Biochemist: One glutamate on a helix of this redox-active protein from Bacillota is ringed by the nanobody's loops. Here are the sequences, each numbered sequentially.

Target: MKELIKEKAGSYFAQGNNCCQGVLMAANDVWHLEISRDVIDAAFFMREGMASGCSCGALVGMEMTLGLLLKKKGIPYQKEHAKALHDAFVKTFGSSCCRVLRKKQGLLERTTQKGCRRITAETAGILYDFITEIGGDPRR

Starting nanobody: EVQLVESGGGQVETGGSLRLSCQASGSTSSIYRMAWFRQRPGKEREFVATISRRYGLATYGSSVKGRFTISRDNAKSTVYLQMNSLKPEDTAVYYCYADLRKSESWGQGTQVTVSS

Here is the predicted structure of the unmutated complex.
Amino acid sequence: MKELIKEKAGSYFAQGNNCCQGVLMAANDVWHLEISRDVIDAAFFMREGMASGCSCGALVGMEMTLGLLLKKKGIPYQKEHAKALHDAFVKTFGSSCCRVLRKKQGLLERTTQKGCRRITAETAGILYDFITEIGGDPRR
Amino acid sequence: EVQLVESGGGQVETGGSLRLSCQASGSTSSIYRMAWFRQRPGKEREFVATISRRYGLATYGSSVKGRFTISRDNAKSTVYLQMNSLKPEDTAVYYCYADLRKSESWGQGTQVTVSS
């Protein structure tokens, strides 16, 4: 399941969706969240850190998905969930900002967006591991 | 295999406290999270609290948040549930749970009864 959600997130990104949408759509497929089209459309401007270099759209999509999963499972708000997931992203990639993450990419990766596809896929993997660890997986 | 043994249940007055323990034995290194569930009379089993191994992060159900605390002693493979400010609606059989990724293990349950 982890590799499946990663593959789906990367694929949705490659189909022209942004990283935020890619994470949301992949999670929707794997966990059957019934995410409305309006939620996907609301993520429209999360591209390239809201065109300002921060925050990374994949991170935003991951946090939005956490909220949907925990709400569905009936788990009340805990700021520690949001912070821990954010920090897992930063530990993995070194920053929460697109401009920093893009600087770490080679020129070819930046111009073909392969680096952002990889970030989108890996972000879905981080979300999967986190949800499993905190008992938020609706299928379990 | 992992086997779970609960202890610490009993009868207590409203407003009182109890501390449940769950000791895991067997292939305990395979456990990546432990949790407590409960089954109230006439109700389905419901989530109470969980604690993750990787993040050390406690997660609580809405009915117990602020009153119950889950903790873990890794050296003893033991998980605790400190239950404070108990109410009659907390009366239930409390089950320990261990998640091993491909399988799960449940304890036999321990009765908690909160009198008015």
């Amino acid at each position: 399941m982890k590799e499946l959600i990663k593959e789906k997130a990367g694929s949705y990104f490659a189909q022209g969706n942004n990283c935020c949408q890619g994470v949301l759509m992949a999670a929707n497929d794997v966990w059957h969240l019934e995410i409305s089209r309006d939620v996907i459309d609301a993520a429209f401007f999360m591209r390239e850190g809201m065109a300002s270099g921060c925050s990374c759209g994949a991170l935003v999509g991951m946090e939005m998905t956490l909220g949907l999963l925990l709400k569905k499972k009936g788990i009340p708000y805990q700021k520690e969930h949001a912070k821990a997931l954010h920090d897992a992203f930063v530990k993995t990639f070194g920053s929460s900002c697109c401009r920093v993450l893009r600087k770490k990419q080679g020129l070819l990766e930046r111009t073909t967006q392969k680096g952002c596809r990889r970030i989108t896929a890996e972000t879905a993997g981080i979300l999967y591991d986190f949800i499993t660890e905190i008992g938020g997986d609706p299928r379990r | 295999e992992v086997q779970l043994v609960e202890s610490g249940g009993g009868q207590v007055e409203t407003g009182g406290s109890l501390r449940l323990s769950c000791q895991a034995s067997g292939s305990t290194s395979s456990i990546y999270r432990m949790a407590w569930f409960r089954q109230r009379p006439g109700k389905e089993r419901e989530f109470v609290a969980t604690i993750s191994r990787r993040y050390g992060l406690a997660t609580y159900g809405s009915s117990v948040k602020g009153r119950f605390t889950i903790s873990r002693d890794n050296a003893k493979s033991t998980v605790y549930l400190q239950m404070n400010s108990l109410k009659p609606e907390d009366t239930a059989v409390y089950y320990c749970y261990a998640d091993l990724r491909k399988s799960e293990s449940w304890g036999q349950g321990t009765q908690v009864t909160v009198s008015s």

Structural biologist: That is the target's Glu133, which meets CDR1 and CDR2. Every structure and binding outcome we discuss is a model's prediction, not a measurement.

Biochemist: The first trial makes R54K, Y55W and T59S in CDR2. Target contacts are Asp129 and Glu133 for Arg54, Phe130 and Glu133 for Tyr55, and Ile75 and His81 for Thr59. Would the complex be more or less stable?

Structural biologist: Less stable, by prediction. No reliable pose emerges, so contacts cannot explain it. We keep the starting sequence.

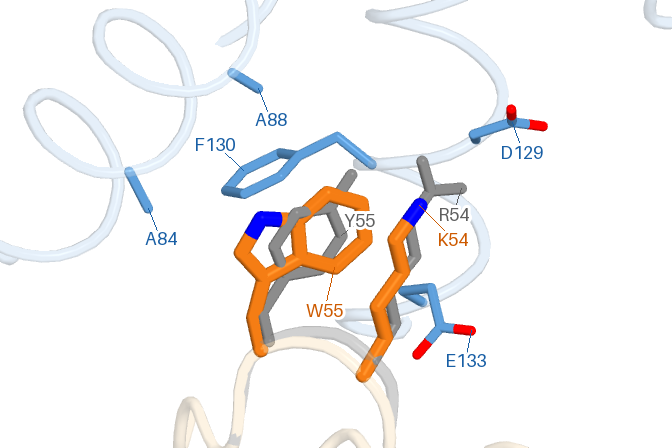
Y55W and R54K near target Asp129, Phe130 and Glu133, with old side chains gray, new ones orange and target residues blue. Only one of the repeated predictions is pictured each time, with dashes for its possible hydrogen bonds; some don't hold up in repeat predictions, and the text doesn't count them.

Biochemist: Consider R53W with D99R. Arg53's backbone hydrogen-bonds to target Glu133, and Asp99, in CDR3, salt-bridges to target Arg140. Worth it?

Structural biologist: Probably not; binding is predicted to fall. The placement is too uncertain to blame either change.

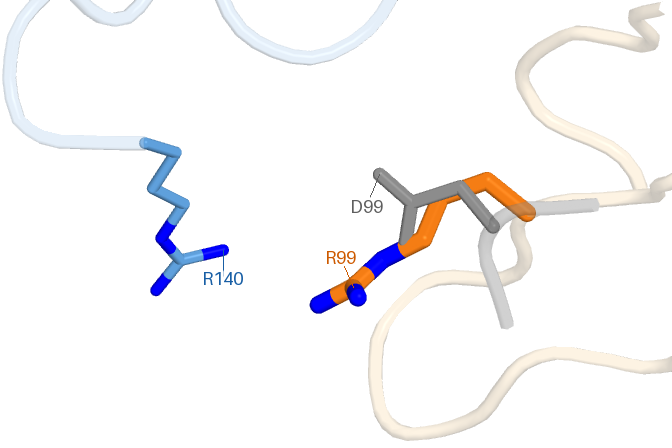
D99R beside target Arg140.

Biochemist: Next, R33Y, Y55W and A58N. Arg33, in CDR1, touches target Thr132 and Gly135, Tyr55 lies against Phe130 and Glu133, and Ala58's backbone bonds to Gln78. Do these hurt binding?

Structural biologist: No, they are predicted to help greatly, and this becomes the working design. Tyr33 covers target Glu133, Ile134 and Gly135. Trp55 adds Ala88 and Ile134 and hydrogen-bonds to Glu133, while Asn58 keeps the backbone bond. The binder's Thr50 also bonds to Ile134's backbone. The rings plausibly bury more nonpolar surface, though no single change can take the credit.

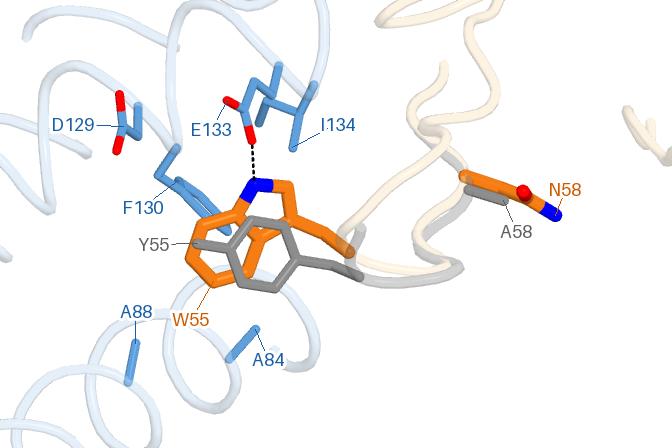
Y55W and A58N, with target Ala88, Phe130, Glu133 and Ile134.

Biochemist: Y33Q and D99H replace the ring over target Glu133 to Gly135 and the acid paired with Arg140. Can this variant out-bind the working design?

Structural biologist: No, it is predicted to fall short. Gln33 reaches only Glu133, His99 just grazes target Thr132, and Thr50 loses its bond. Reduced packing may be the cost.

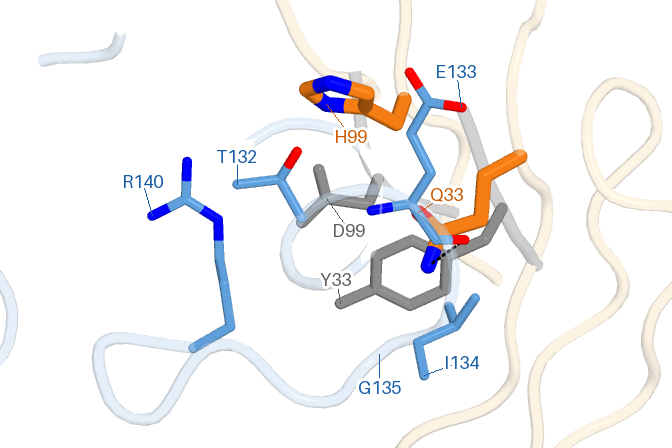
Y33Q and D99H near target Thr132, Glu133 and Arg140.

Biochemist: Take S52T, Y97H and S103D. Ser52 sits against target Ile134, Tyr97 hydrogen-bonds to Arg140, and Ser103 has no steady partner. Favourable or unfavourable?

Structural biologist: Strongly unfavourable in the prediction, with no dependable pose. Position 52 may have little room, but that is a guess.

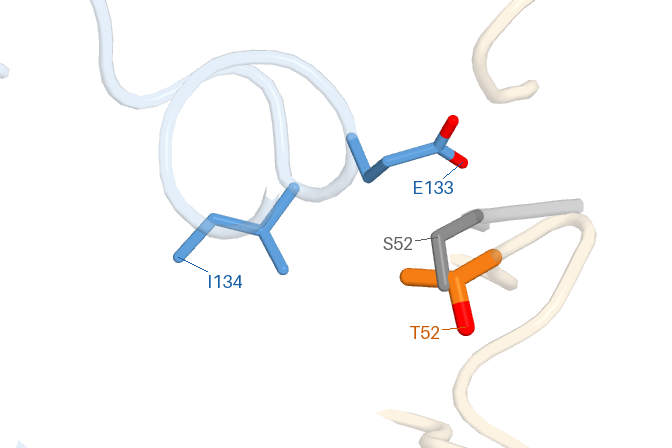
S52T beside target Glu133 and Ile134.

Biochemist: With Y32L and D99R, we replace a CDR1 ring touching target Glu133 and the salt bridge to Arg140. More stable or less?

Structural biologist: More stable, the model says, so both enter the working design. Leu32 still touches Glu133, but Arg99 sits near Arg140, where like charges should repel. The binder's Tyr33 gains target Thr132, and Lys65 bonds to Tyr77's backbone. These contacts don't clearly explain the gain, though the salt bridge seems dispensable.

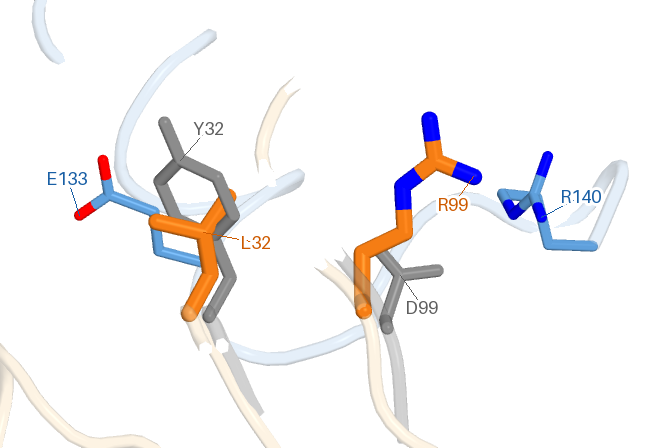
Y32L and D99R with target Glu133 and Arg140.

Biochemist: What about R54Y and T59S? Arg54 salt-bridges to target Asp129 and Glu133, while Thr59 touches Ile75 and hydrogen-bonds to His81. Worth making?

Structural biologist: Probably not; a large drop is predicted. Ser59 keeps both partners, but Tyr54 finds no steady contact. Removing a positive charge beside two acids is the likely cost.

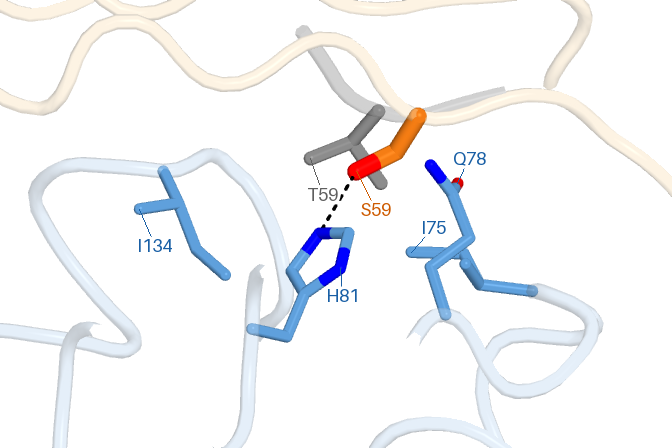
T59S near target Ile75 and His81.

Biochemist: Now Y33L and T50I. Tyr33 spans target Thr132 to Gly135, and Thr50, in CDR2, bonds to Ile134's backbone. Is binding harmed?

Structural biologist: Yes, badly, in the model. Leu33 touches only Glu133. Ile50 rests against Ile134 and Gly135 but has no hydroxyl to offer. Nonpolar bulk apparently cannot replace the ring and hydrogen bond together.

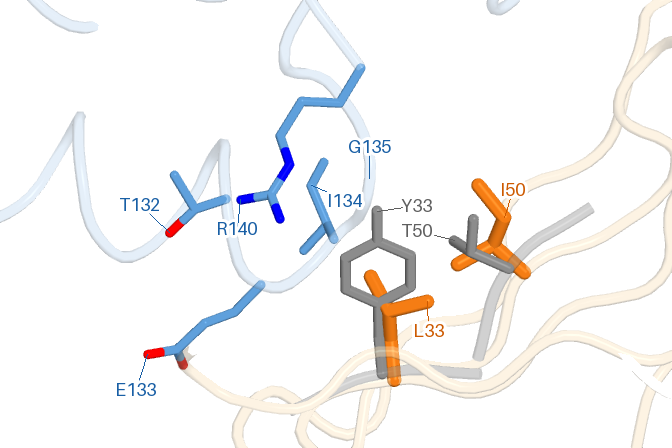
Y33L and T50I by target Glu133, Ile134 and Gly135.

Biochemist: R54K and T59S alter the arginine bridging target Asp129 and Glu133, and the threonine by Ile75 and His81. Can they beat the working design?

Structural biologist: Yes, by prediction, and both are carried forward. Lys54 salt-bridges to Glu133 alone, and Ser59 keeps Ile75 and the His81 bond. This differs from the R54Y variant only at position 54, suggesting that positive charge matters there. Why it beats arginine and threonine is unclear. Both changes, along with Y55W, lost in the first trial, so the surrounding sequence seems to matter.

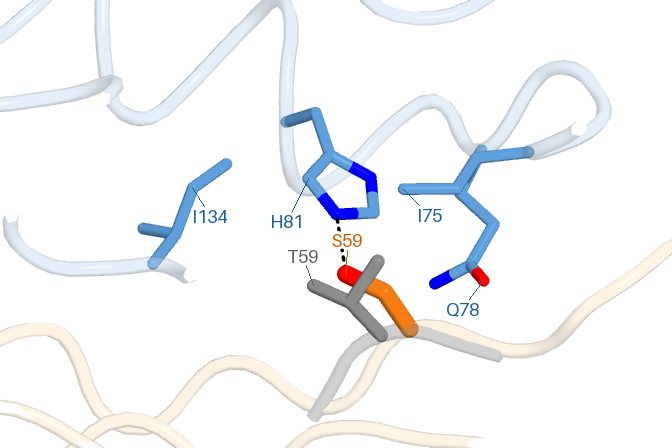
T59S with target Ile75, Gln78 and His81.

Biochemist: Then N58P and E104K. Asn58's backbone bonds to target Gln78, and Glu104, in CDR3, has no lasting contact. Favourable or not?

Structural biologist: The prediction is very unfavourable. Pro58 keeps that bond and Lys104 stays unengaged, but Thr50's bond and Trp55's packing on target Glu133 disappear. Proline may distort CDR2, though the charge reversal could contribute.

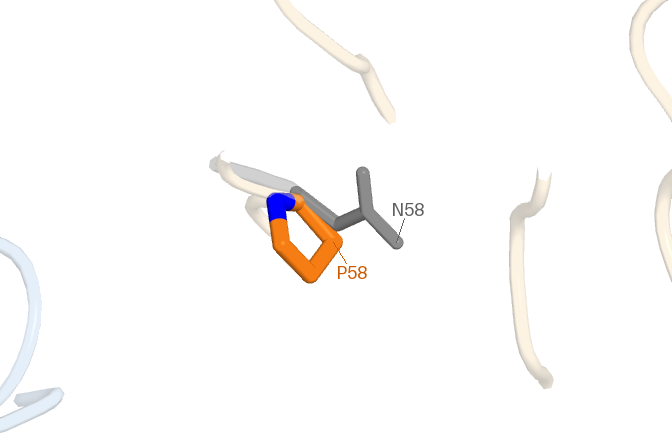
N58P, with no target residue close enough to draw.

Biochemist: Suppose Y33R and W55F go in. Tyr33 covers target Glu133 to Gly135, and Trp55 contacts Ala88, Phe130, Glu133 and Ile134. What happens to stability?

Structural biologist: The complex is predicted to be far less stable, and the pose shifts. Arg33 reaches along target Gly136 to Pro138, while Phe55 picks up Ile126 and Asp129 but loses Ile134. The original rings probably help hold the binder over Ile134.

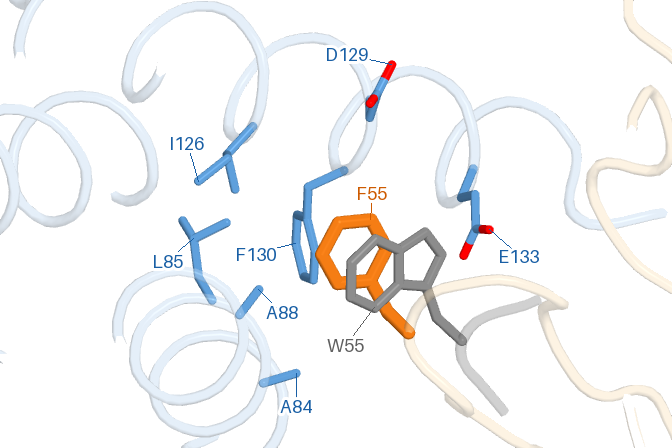
W55F among target Ala88, Ile126, Asp129, Phe130 and Glu133.

Biochemist: S52L and W55M replace two residues that touch target Ile134. Are they worthwhile?

Structural biologist: Probably not; binding is expected to fall sharply, and no trustworthy pose appears. Leucine might crowd position 52, and flexible methionine may substitute poorly for a broad ring.

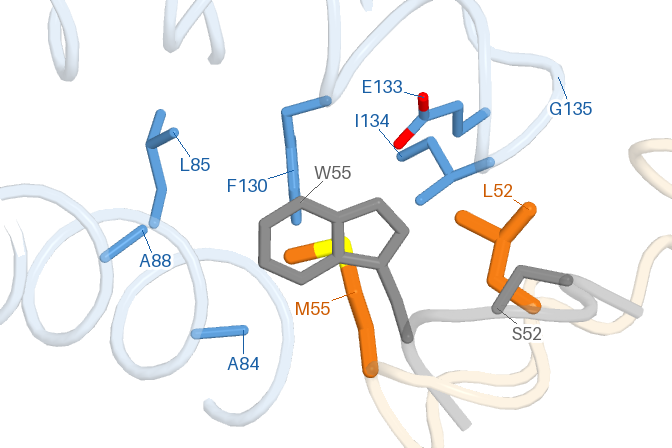
W55M and S52L laid onto the earlier design's pose, near target Ala88, Phe130 and Ile134.

Biochemist: Next come Y33H, S52A and Y97F. Tyr33 lies over target Glu133 to Gly135, Ser52 meets Ile134, and Tyr97 now has no steady partner. Do they hurt?

Structural biologist: Yes, predicted binding drops. His33 bonds to the backbone of target Thr132 and Gly135, Ala52 keeps Ile134, and Phe97 meets Arg140. Those gains seemingly cannot offset losing Thr50's bond and position 33's packing on Glu133 and Ile134.

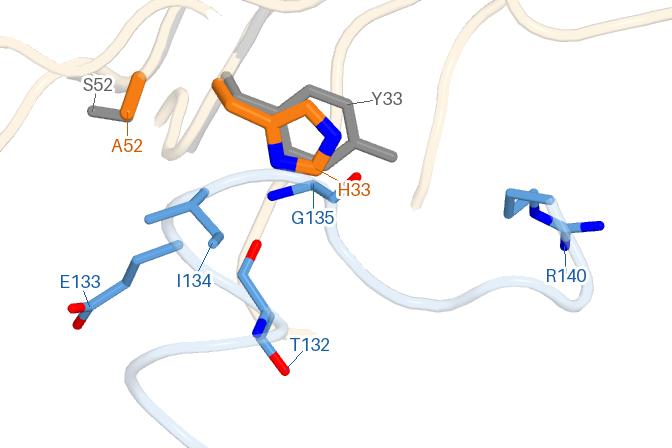
Y33H and S52A along target Thr132 to Gly135.

Biochemist: L32F and Y97R change the leucine on target Glu133 and that unengaged tyrosine. Can the variant outdo the working design?

Structural biologist: No, it falls short in the model. Phe32 adds target Thr132, and Arg97 touches Arg140 while approaching Lys73. Repulsion is possible, though Arg99 was accommodated nearby.

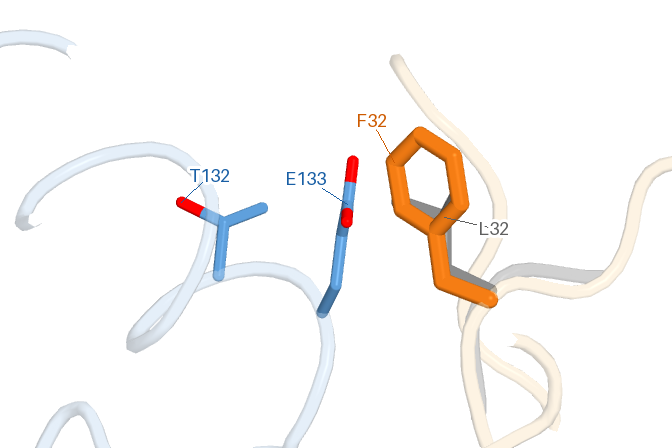
L32F beside target Thr132 and Glu133.

Biochemist: And Y33F with S59R? Tyr33 covers target Glu133 to Gly135, while Ser59 touches Ile75 and bonds to His81. Is that favourable?

Structural biologist: It is predicted to be highly unfavourable. Phe33 retains only Gly135, and Arg59 trades His81 for Ile134's backbone. The binder's Thr50 loses its bond there, and Phe47 leaves target Lys73 and Ile75. Arginine may intrude, or tyrosine's hydroxyl may matter; the pair cannot separate these.

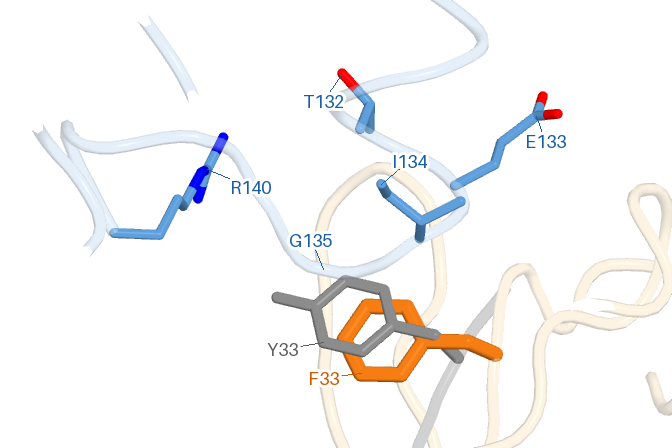
Y33F near target Glu133, Ile134 and Gly135.

Biochemist: Which design is best overall?

Structural biologist: The one from trial nine, carrying Y32L, R33Y, R54K, Y55W, A58N, T59S and D99R. It has a confidently modelled interface and is predicted to bind far better than the start.

Final nanobody: EVQLVESGGGQVETGGSLRLSCQASGSTSSILYMAWFRQRPGKEREFVATISRKWGLNSYGSSVKGRFTISRDNAKSTVYLQMNSLKPEDTAVYYCYARLRKSESWGQGTQVTVSS

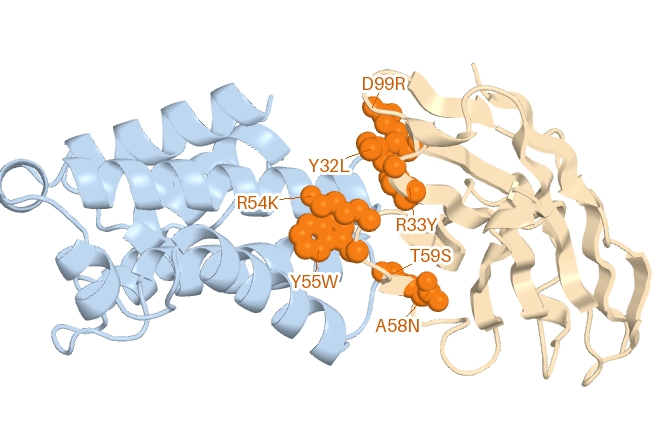
The final complex, target pale blue and binder pale orange, with side chains that differ from the start as orange spheres.

Biochemist: So what does this target want?

Structural biologist: The predictions favor aromatic cover around its Glu133 and Ile134: tyrosine at binder position 33 and tryptophan at 55, which also reaches Ala88 and Phe130. They favor a positive charge at 54 facing Glu133, and small hydroxyl side chains at 50 for Ile134's backbone and 59 for His81. Framework residues Phe47, Ser62 and Lys65 support these along the target's Lys73 to Gln78.

They disfavor replacing either ring, losing the charge at 54, enlarging 52, and placing isoleucine at 50, proline at 58 or arginine at 59. Most of those warnings rest on combined changes, so each is tentative.